The target is a LysM peptidoglycan-binding domain-containing protein from the Terrabacteria group.

Target sequence: MSVKFPSQTIPHKITPGDTLYSLAKHHNTTVGAIFSANPGIDPNFLQVGQNIYIPVFKPVAIAKSP

Starting antibody Fv, with heavy (HC) and light (LC) chains each numbered sequentially: VH: QVQLVQSGAELKKPGSSVKVSCKASGYTFTNYWINWVKQAPGQGLEWIGRILPYNDKTHYNQDFKDKATLTVDKSTNTAYMELSSLRSEDTAVYYCARQPIDVIKDWGQGTLVTVSS VL: DIQMTQSPSTLSASVGDRVTITCKASENIFRILSWYQQKPGKAPKLLIYGASYLQTGVPSRFSGSGSGTDFTLTISSLQPDDFATYYCGQSYKDTSTFGQGTKVEVK

Every structure and outcome here is a computer prediction, not a laboratory measurement.

## Round 1: HC 101 and LC 55

Methionine goes in place of HC Ile101, which rests on target Thr19 and Leu46, and valine in place of LC Gln55, which has no lasting contact. All told, the variant is predicted to bind more strongly, and it becomes the best design so far. Met101 keeps both partners and adds target Ile14, Asp18 and Leu20, while Val55 stays off the interface. Methionine's longer, flexible chain is the likely explanation, though this round does not separate the substitutions.

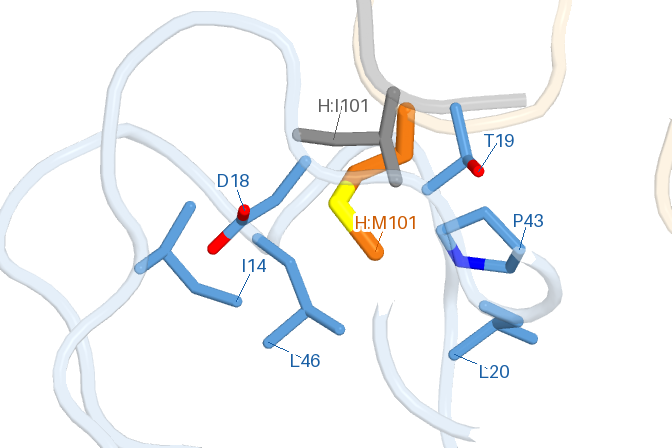
Methionine in place of HC Ile101 near target Ile14, Asp18, Thr19, Leu20 and Leu46, with the old side chain gray, the new one orange and the target's residues blue. Dashes in these pictures mark polar contacts in a single prediction; the discussion ignores those that don't recur across predictions.

## Round 2: HC 52

Tyrosine goes in place of HC Leu52, which lies against target Pro16 and Gly17. The swap is expected to leave a far weaker binder. The model cannot settle on a reliable pose, so there are no new contacts to interpret. A large ring may simply not fit so close to the target's backbone.

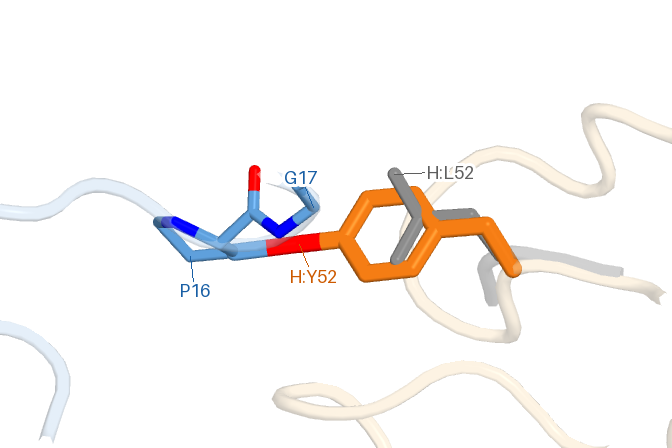
Tyrosine in place of HC Leu52, with target Pro16 and Gly17.

## Round 3: HC 101 and LC 93

Isoleucine returns in place of HC Met101, which spans target Ile14, Asp18, Thr19, Leu20 and Leu46, and glycine goes in place of LC Lys93, which leans on target Tyr21. According to the prediction, the pair makes the binder worse at holding the target. Ile101 reaches only Thr19 and Leu46, and Gly93 hardly meets Tyr21, although LC Asp94 now contacts that ring. Either loss of packing could be responsible.

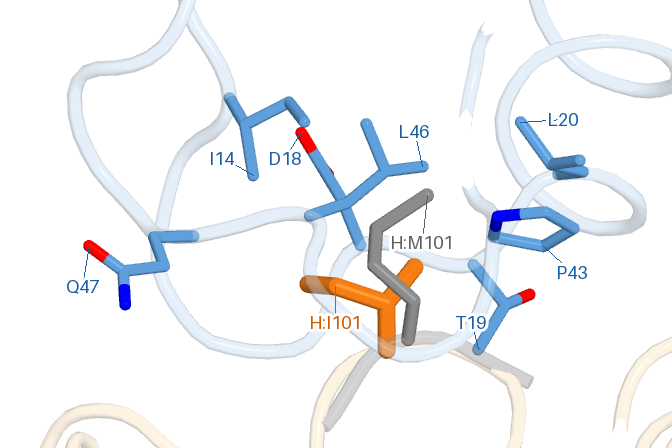
Isoleucine in place of HC Met101, with target Ile14, Asp18, Thr19, Leu20 and Leu46.

## Round 4: LC 92

Histidine goes in place of LC Tyr92, which contacts target Tyr21 and Val31. Predicted binding is on par with the best design so far, and tyrosine stays. His92 holds only Val31, but LC Asp94 picks up Tyr21, LC Phe30 reaches target Phe35, and HC Tyr32 hydrogen-bonds to target Gln47. These gains may offset the smaller ring.

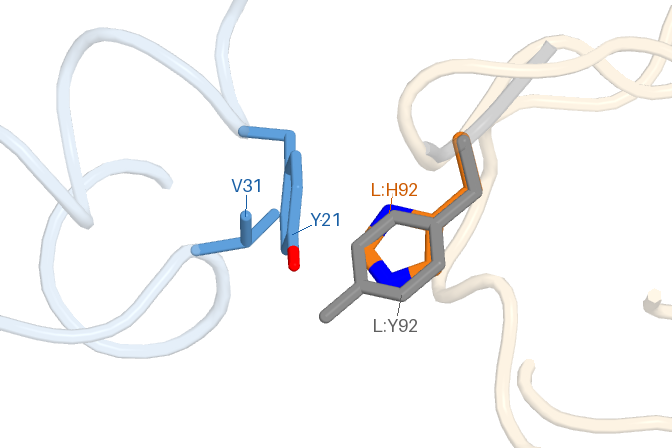
Histidine in place of LC Tyr92, with target Tyr21 and Val31.

## Round 5: HC 33 and LC 32

Asparagine goes in place of HC Trp33, which covers target Gly17 and hydrogen-bonds to its backbone, and tyrosine in place of LC Ile32, which touches target Leu20 and Phe35. The computed result is a much weaker binder. Asn33 makes no stable contact, and HC Asn31 loses its backbone bond to Gly17. Tyr32 shifts to target Val31 and Pro43, while LC Phe30 comes off Val31 and Gly32. Both patches are disturbed, so either substitution could be at fault.

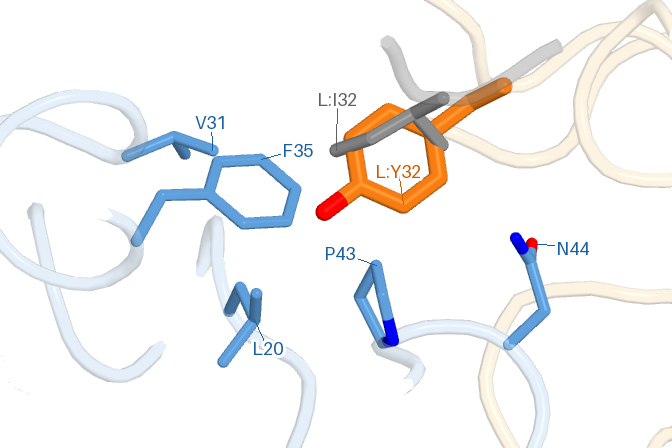
Tyrosine in place of LC Ile32, with target Leu20, Val31, Phe35 and Pro43.

## Round 6: HC 102 and LC 53

Glycine goes in place of HC Asp102, which contacts target Thr19 and Leu20 and hydrogen-bonds to the Leu20 backbone. Histidine goes in place of LC Tyr53, which bonds to the backbone of target Ile41. Overall, the variant is predicted to bind more weakly. Both bonds disappear, as do those from HC Asn31 and Tyr32 to target Gly17 and Val48. Glycine has no side chain to offer and histidine may be too short, so both could contribute.

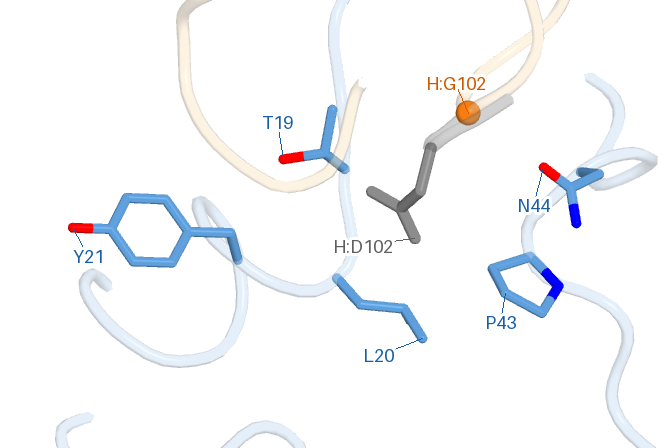
Glycine in place of HC Asp102, with target Thr19, Leu20, Pro43 and Asn44.

## Round 7: LC 32

Leucine goes in place of LC Ile32, which sits against target Leu20 and Phe35. The swap is expected to leave an equally good binder, and it is not kept. Leu32 retains Phe35 but lets go of Leu20. This hydrophobic spot seems to tolerate a different shape at the same size.

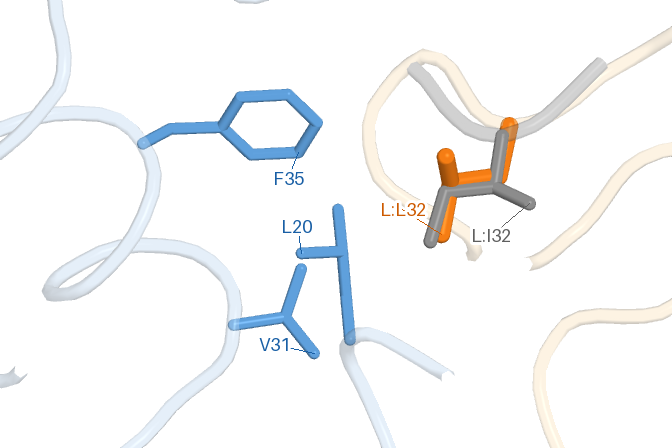
Leucine in place of LC Ile32, with target Leu20, Val31 and Phe35.

## Round 8: HC 103, LC 30 and LC 53

Threonine goes in place of HC Val103, which grazes target Pro43 and Asn44; tyrosine in place of LC Phe30, which lies on target Val31 and Gly32; and arginine in place of LC Tyr53, bonded to the target's Ile41 backbone. The prediction has this binder holding the target better, and all three carry forward.

Arg53 hydrogen-bonds to the backbones of Gly40 and Ile41 and forms a salt bridge with Asp42. Tyr30 adds Phe35, while Thr103 remains peripheral. Arginine's positive, hydrogen-donating tip suits an acidic loop with exposed carbonyls, but the credit belongs to the set.

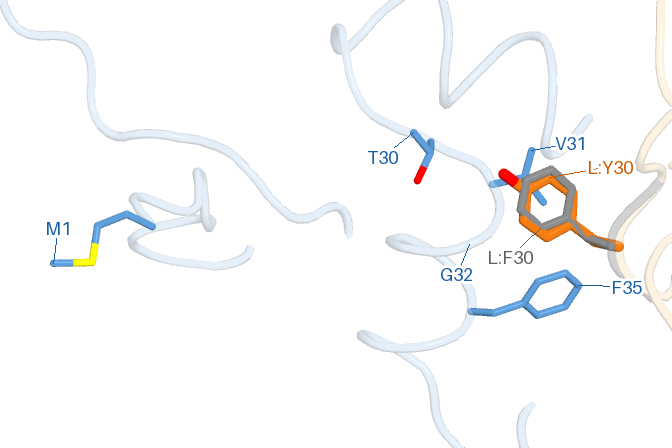
Tyrosine in place of LC Phe30, with target Thr30, Val31, Gly32 and Phe35.

## Round 9: HC 31

Aspartate goes in place of HC Asn31, which touches target Val48 and makes a backbone-to-backbone hydrogen bond with Gly17. Modelled binding matches the best design so far, which keeps its asparagine. Asp31 preserves both contacts, probably because it is similar in shape and the bond uses only main-chain atoms.

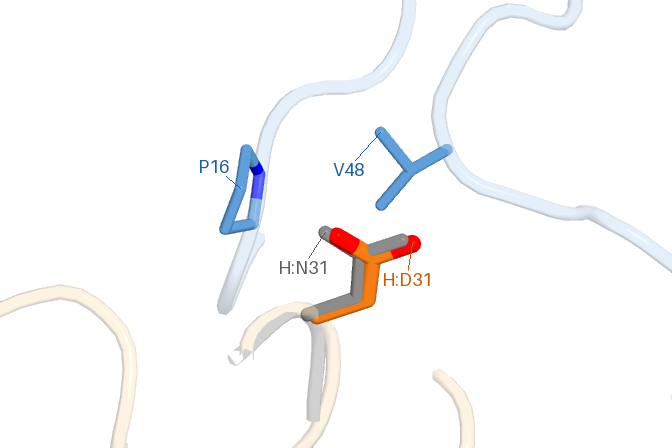
Aspartate in place of HC Asn31, with target Pro16 and Val48.

## Round 10: HC 33, LC 32 and LC 92

Threonine goes in place of HC Trp33, the partner of target Gly17. Leucine goes in place of both LC Ile32, on target Leu20 and Phe35, and LC Tyr92, on target Tyr21 and Val31. This comes out as a weaker predicted binder. Thr33 loses Gly17, the HC Asn31 backbone bond goes too, and Leu92 only brushes its partners. Leu32 keeps its contacts and adds Pro43. Since it was neutral alone, the lost aromatics are the likelier cause.

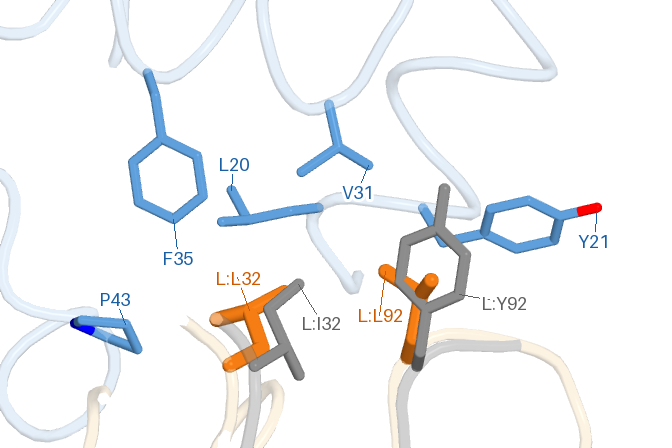
Leucine in place of LC Ile32 and LC Tyr92, with target Leu20, Tyr21, Val31, Phe35 and Pro43.

## Round 11: HC 102 and LC 53

Tyrosine goes in place of HC Asp102, which sits at target Thr19 and Leu20, and lysine in place of LC Arg53, which grips target Gly40, Ile41 and Asp42. Taken together, they are predicted to weaken binding greatly. Tyr102 keeps the Leu20 backbone bond and touches Pro43, but HC Asn31 loses its Gly17 bond and HC Tyr32 leaves Val48. Lys53 makes no salt bridge despite its charge. The ring's bulk may displace the heavy chain, and lysine may be a poor substitute for arginine's broad tip.

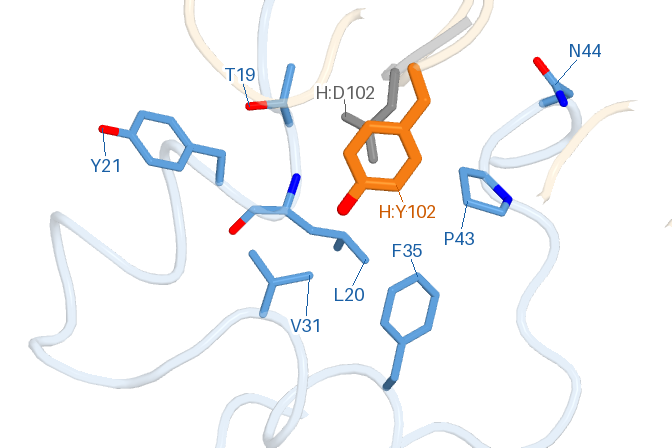
Tyrosine in place of HC Asp102, with target Thr19, Leu20, Tyr21 and Pro43.

## Round 12: HC 30, HC 99 and LC 31

Valine goes in place of HC Thr30 and asparagine in place of HC Gln99, residues that just skim target Pro16 and Thr19, respectively. Glycine goes in place of LC Arg31, which lies against target Phe35. These swaps should leave a weaker binder, by the model's estimate. Val30 stays marginal, and neither Asn99 nor Gly31 holds the target. LC Ile32 also loses Leu20, LC Arg53 its Gly40 bond, and HC Tyr32 its packing on Val48. Uncovering Phe35 is a plausible cause, though it is not isolated.

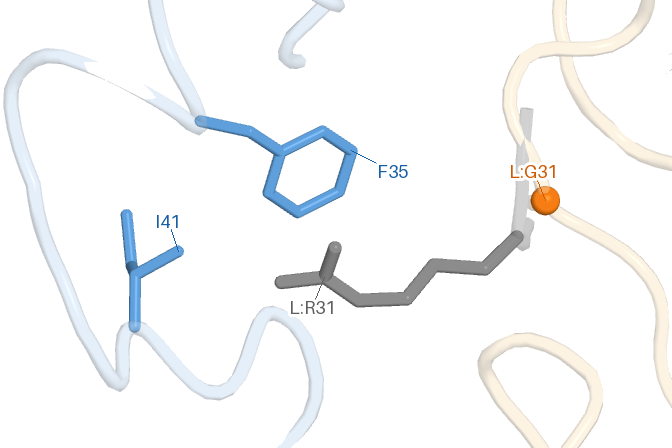
Glycine in place of LC Arg31, with target Phe35 and Ile41.

## Round 13: HC 100

Threonine goes in place of HC Pro100, which only grazes target Asn44. According to the prediction, this makes the binder better at holding the target, and it carries forward. Thr100 hydrogen-bonds to Asn44, while HC Tyr32 gives up Val48 and HC Asp102 gives up Thr19. A polar partner for Asn44, perhaps helped by a less constrained loop, appears to outweigh those losses.

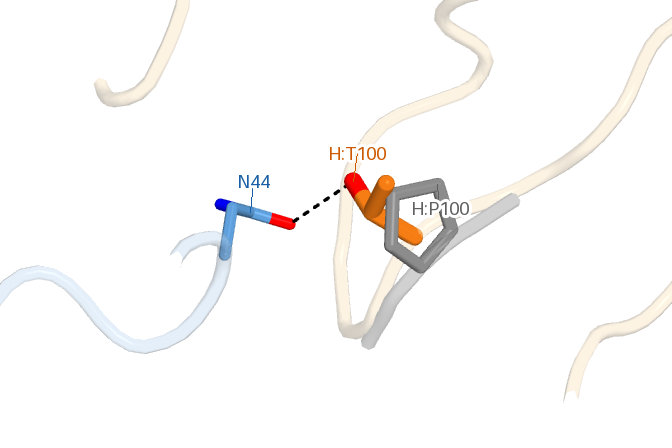
Threonine in place of HC Pro100, with target Asn44.

## Round 14: HC 32

Phenylalanine goes in place of HC Tyr32, which now hydrogen-bonds to target Gln47. Computed binding is level with the best design so far, and tyrosine remains. Without the hydroxyl, Phe32 has no persistent contact, which suggests that the Gln47 bond contributes little.

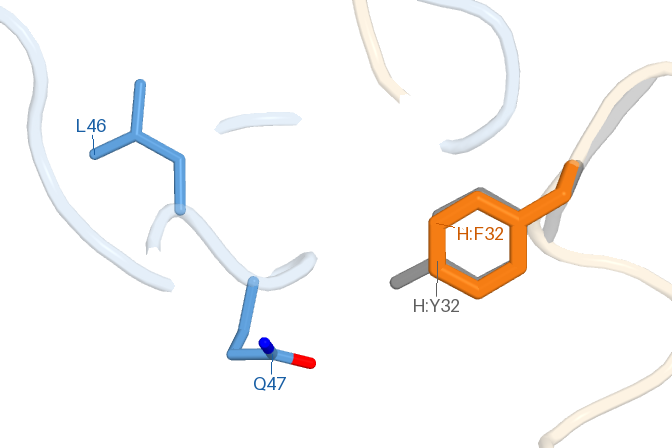
Phenylalanine in place of HC Tyr32, with target Leu46 and Gln47.

## Round 15: HC 101

Isoleucine goes in place of HC Met101, which now contacts target Ile14, Asp18, Thr19, Leu20 and Pro43. The result is a weaker predicted binder. Ile101 meets only Thr19 and Leu46. HC Tyr32 regains Val48, but the hydrogen bonds from HC Asn31 to Gly17 and HC Thr100 to Asn44 are lost. This single substitution shows that methionine itself is favored, probably because the shorter, branched isoleucine cannot reach as far.

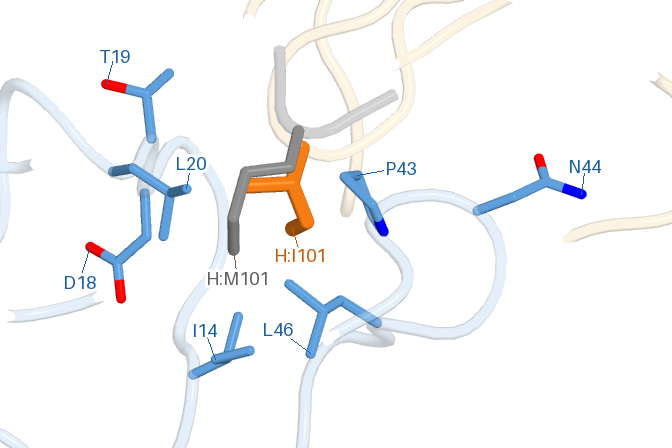
Isoleucine in place of HC Met101, with target Ile14, Asp18, Thr19, Leu20, Pro43 and Leu46.

## Round 16: HC 103 and LC 53

Serine goes in place of HC Thr103, which is off the interface, and tyrosine in place of LC Arg53, the partner of target Gly40, Ile41 and Asp42. On balance, the variant is predicted to bind more weakly. Tyr53 still bonds to Ile41 and touches Asp42, but lacks the Gly40 bond and the salt bridge. HC Met101 also loses Pro43. With Ser103 making no contact either, losing arginine is the likelier reason.

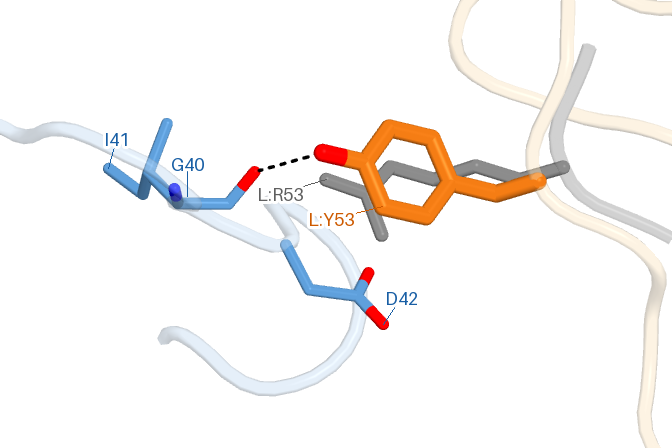
Tyrosine in place of LC Arg53, with target Gly40, Ile41 and Asp42.

## Round 17: HC 101, LC 32 and LC 53

Serine goes in place of HC Met101, which lies across target Ile14, Asp18, Thr19, Leu20 and Pro43; leucine in place of LC Ile32, on target Leu20 and Phe35; and asparagine in place of LC Arg53, on the target's Asp42 loop. The swaps are expected to leave a weaker binder. Ser101 bonds to the Pro43 backbone and touches Leu46 but abandons methionine's other partners. Leu32 trades Leu20 for Pro43, and Asn53 falls out of contact. Shortening the two long side chains probably accounts for the drop.

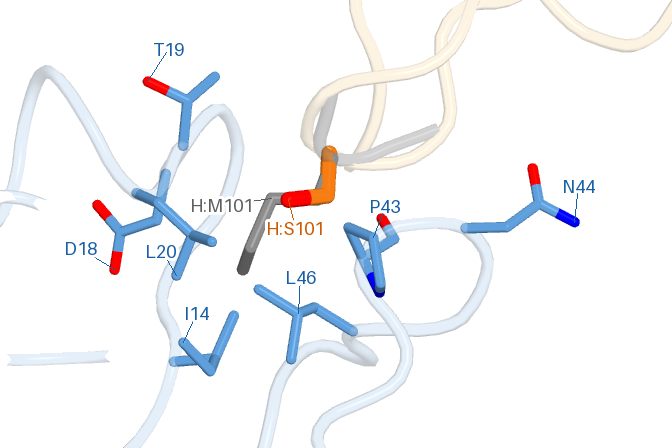
Serine in place of HC Met101, with target Ile14, Asp18, Thr19, Leu20, Pro43 and Leu46.

## Round 18: LC 31 and LC 93

Tyrosine goes in place of both LC Arg31, against target Phe35, and LC Lys93, against target Tyr21. The model rates this binder worse at holding the target. Tyr93 keeps Tyr21, but Tyr31 scarcely reaches Phe35, and LC Arg53 loses its Gly40 bond. Flexible, positive side chains may suit these aromatic faces better than rigid rings do, though the two substitutions cannot be separated.

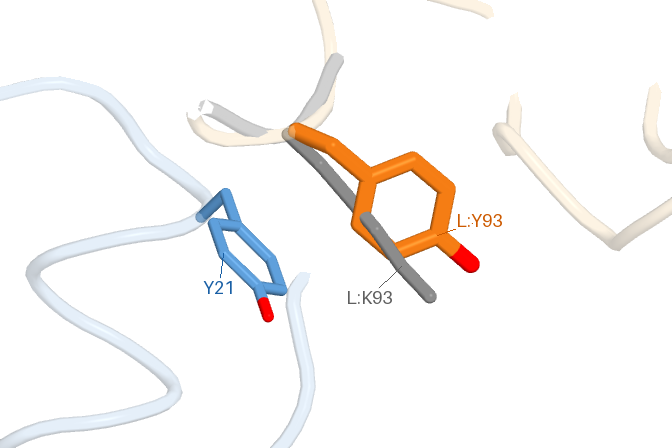
Tyrosine in place of LC Lys93, with target Tyr21.

## The final design

The best design overall comes from round 13. It carries HC Thr100, Met101 and Thr103 with LC Tyr30, Arg53 and Val55, and it is predicted, with a confidently modelled interface, to bind far better than the start.

Final sequence: VH: QVQLVQSGAELKKPGSSVKVSCKASGYTFTNYWINWVKQAPGQGLEWIGRILPYNDKTHYNQDFKDKATLTVDKSTNTAYMELSSLRSEDTAVYYCARQTMDTIKDWGQGTLVTVSS VL: DIQMTQSPSTLSASVGDRVTITCKASENIYRILSWYQQKPGKAPKLLIYGASRLVTGVPSRFSGSGSGTDFTLTISSLQPDDFATYYCGQSYKDTSTFGQGTKVEVK

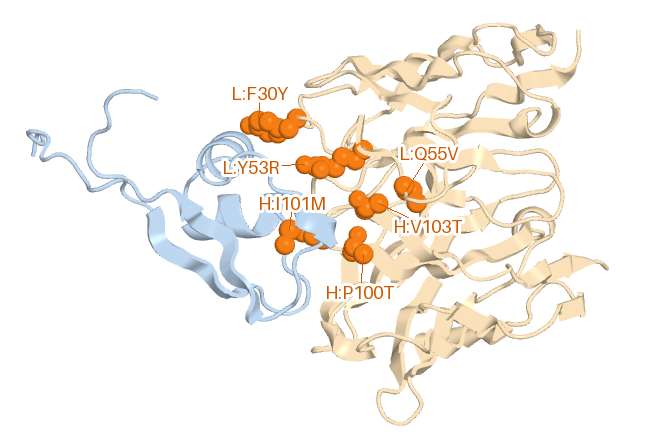
The final complex, with the target pale blue, the binder pale orange and the side chains that differ from the start as orange spheres.

## What this target wants

The predictions favor a long, flexible hydrophobic residue at HC 101, reaching target Ile14 and Leu20, and a hydrogen-bonding threonine at HC 100 for target Asn44. Both preferences rest on single substitutions. Arginine at LC 53 appears to suit the target's Gly40 to Asp42 loop, where LC Tyr49 also bonds to Asp42, though it was only changed in combination.

Around target Pro16 and Gly17, the models favor keeping HC Leu52 and Trp33, and at the Leu20 backbone, HC Asp102. The target's Tyr21, Val31 and Phe35 surface is served by rings at LC 30 and 92, a medium aliphatic residue at LC 32, and long, positive side chains at LC 31 and 93. Conservative substitutions at HC 31, HC 32, LC 32 and LC 92 make little predicted difference.

The clearest thing to avoid is tyrosine at HC 52. Combined substitutions also argue against tyrosine at HC 102 or LC 32, small residues at HC 33, and trimming contact residues to glycine.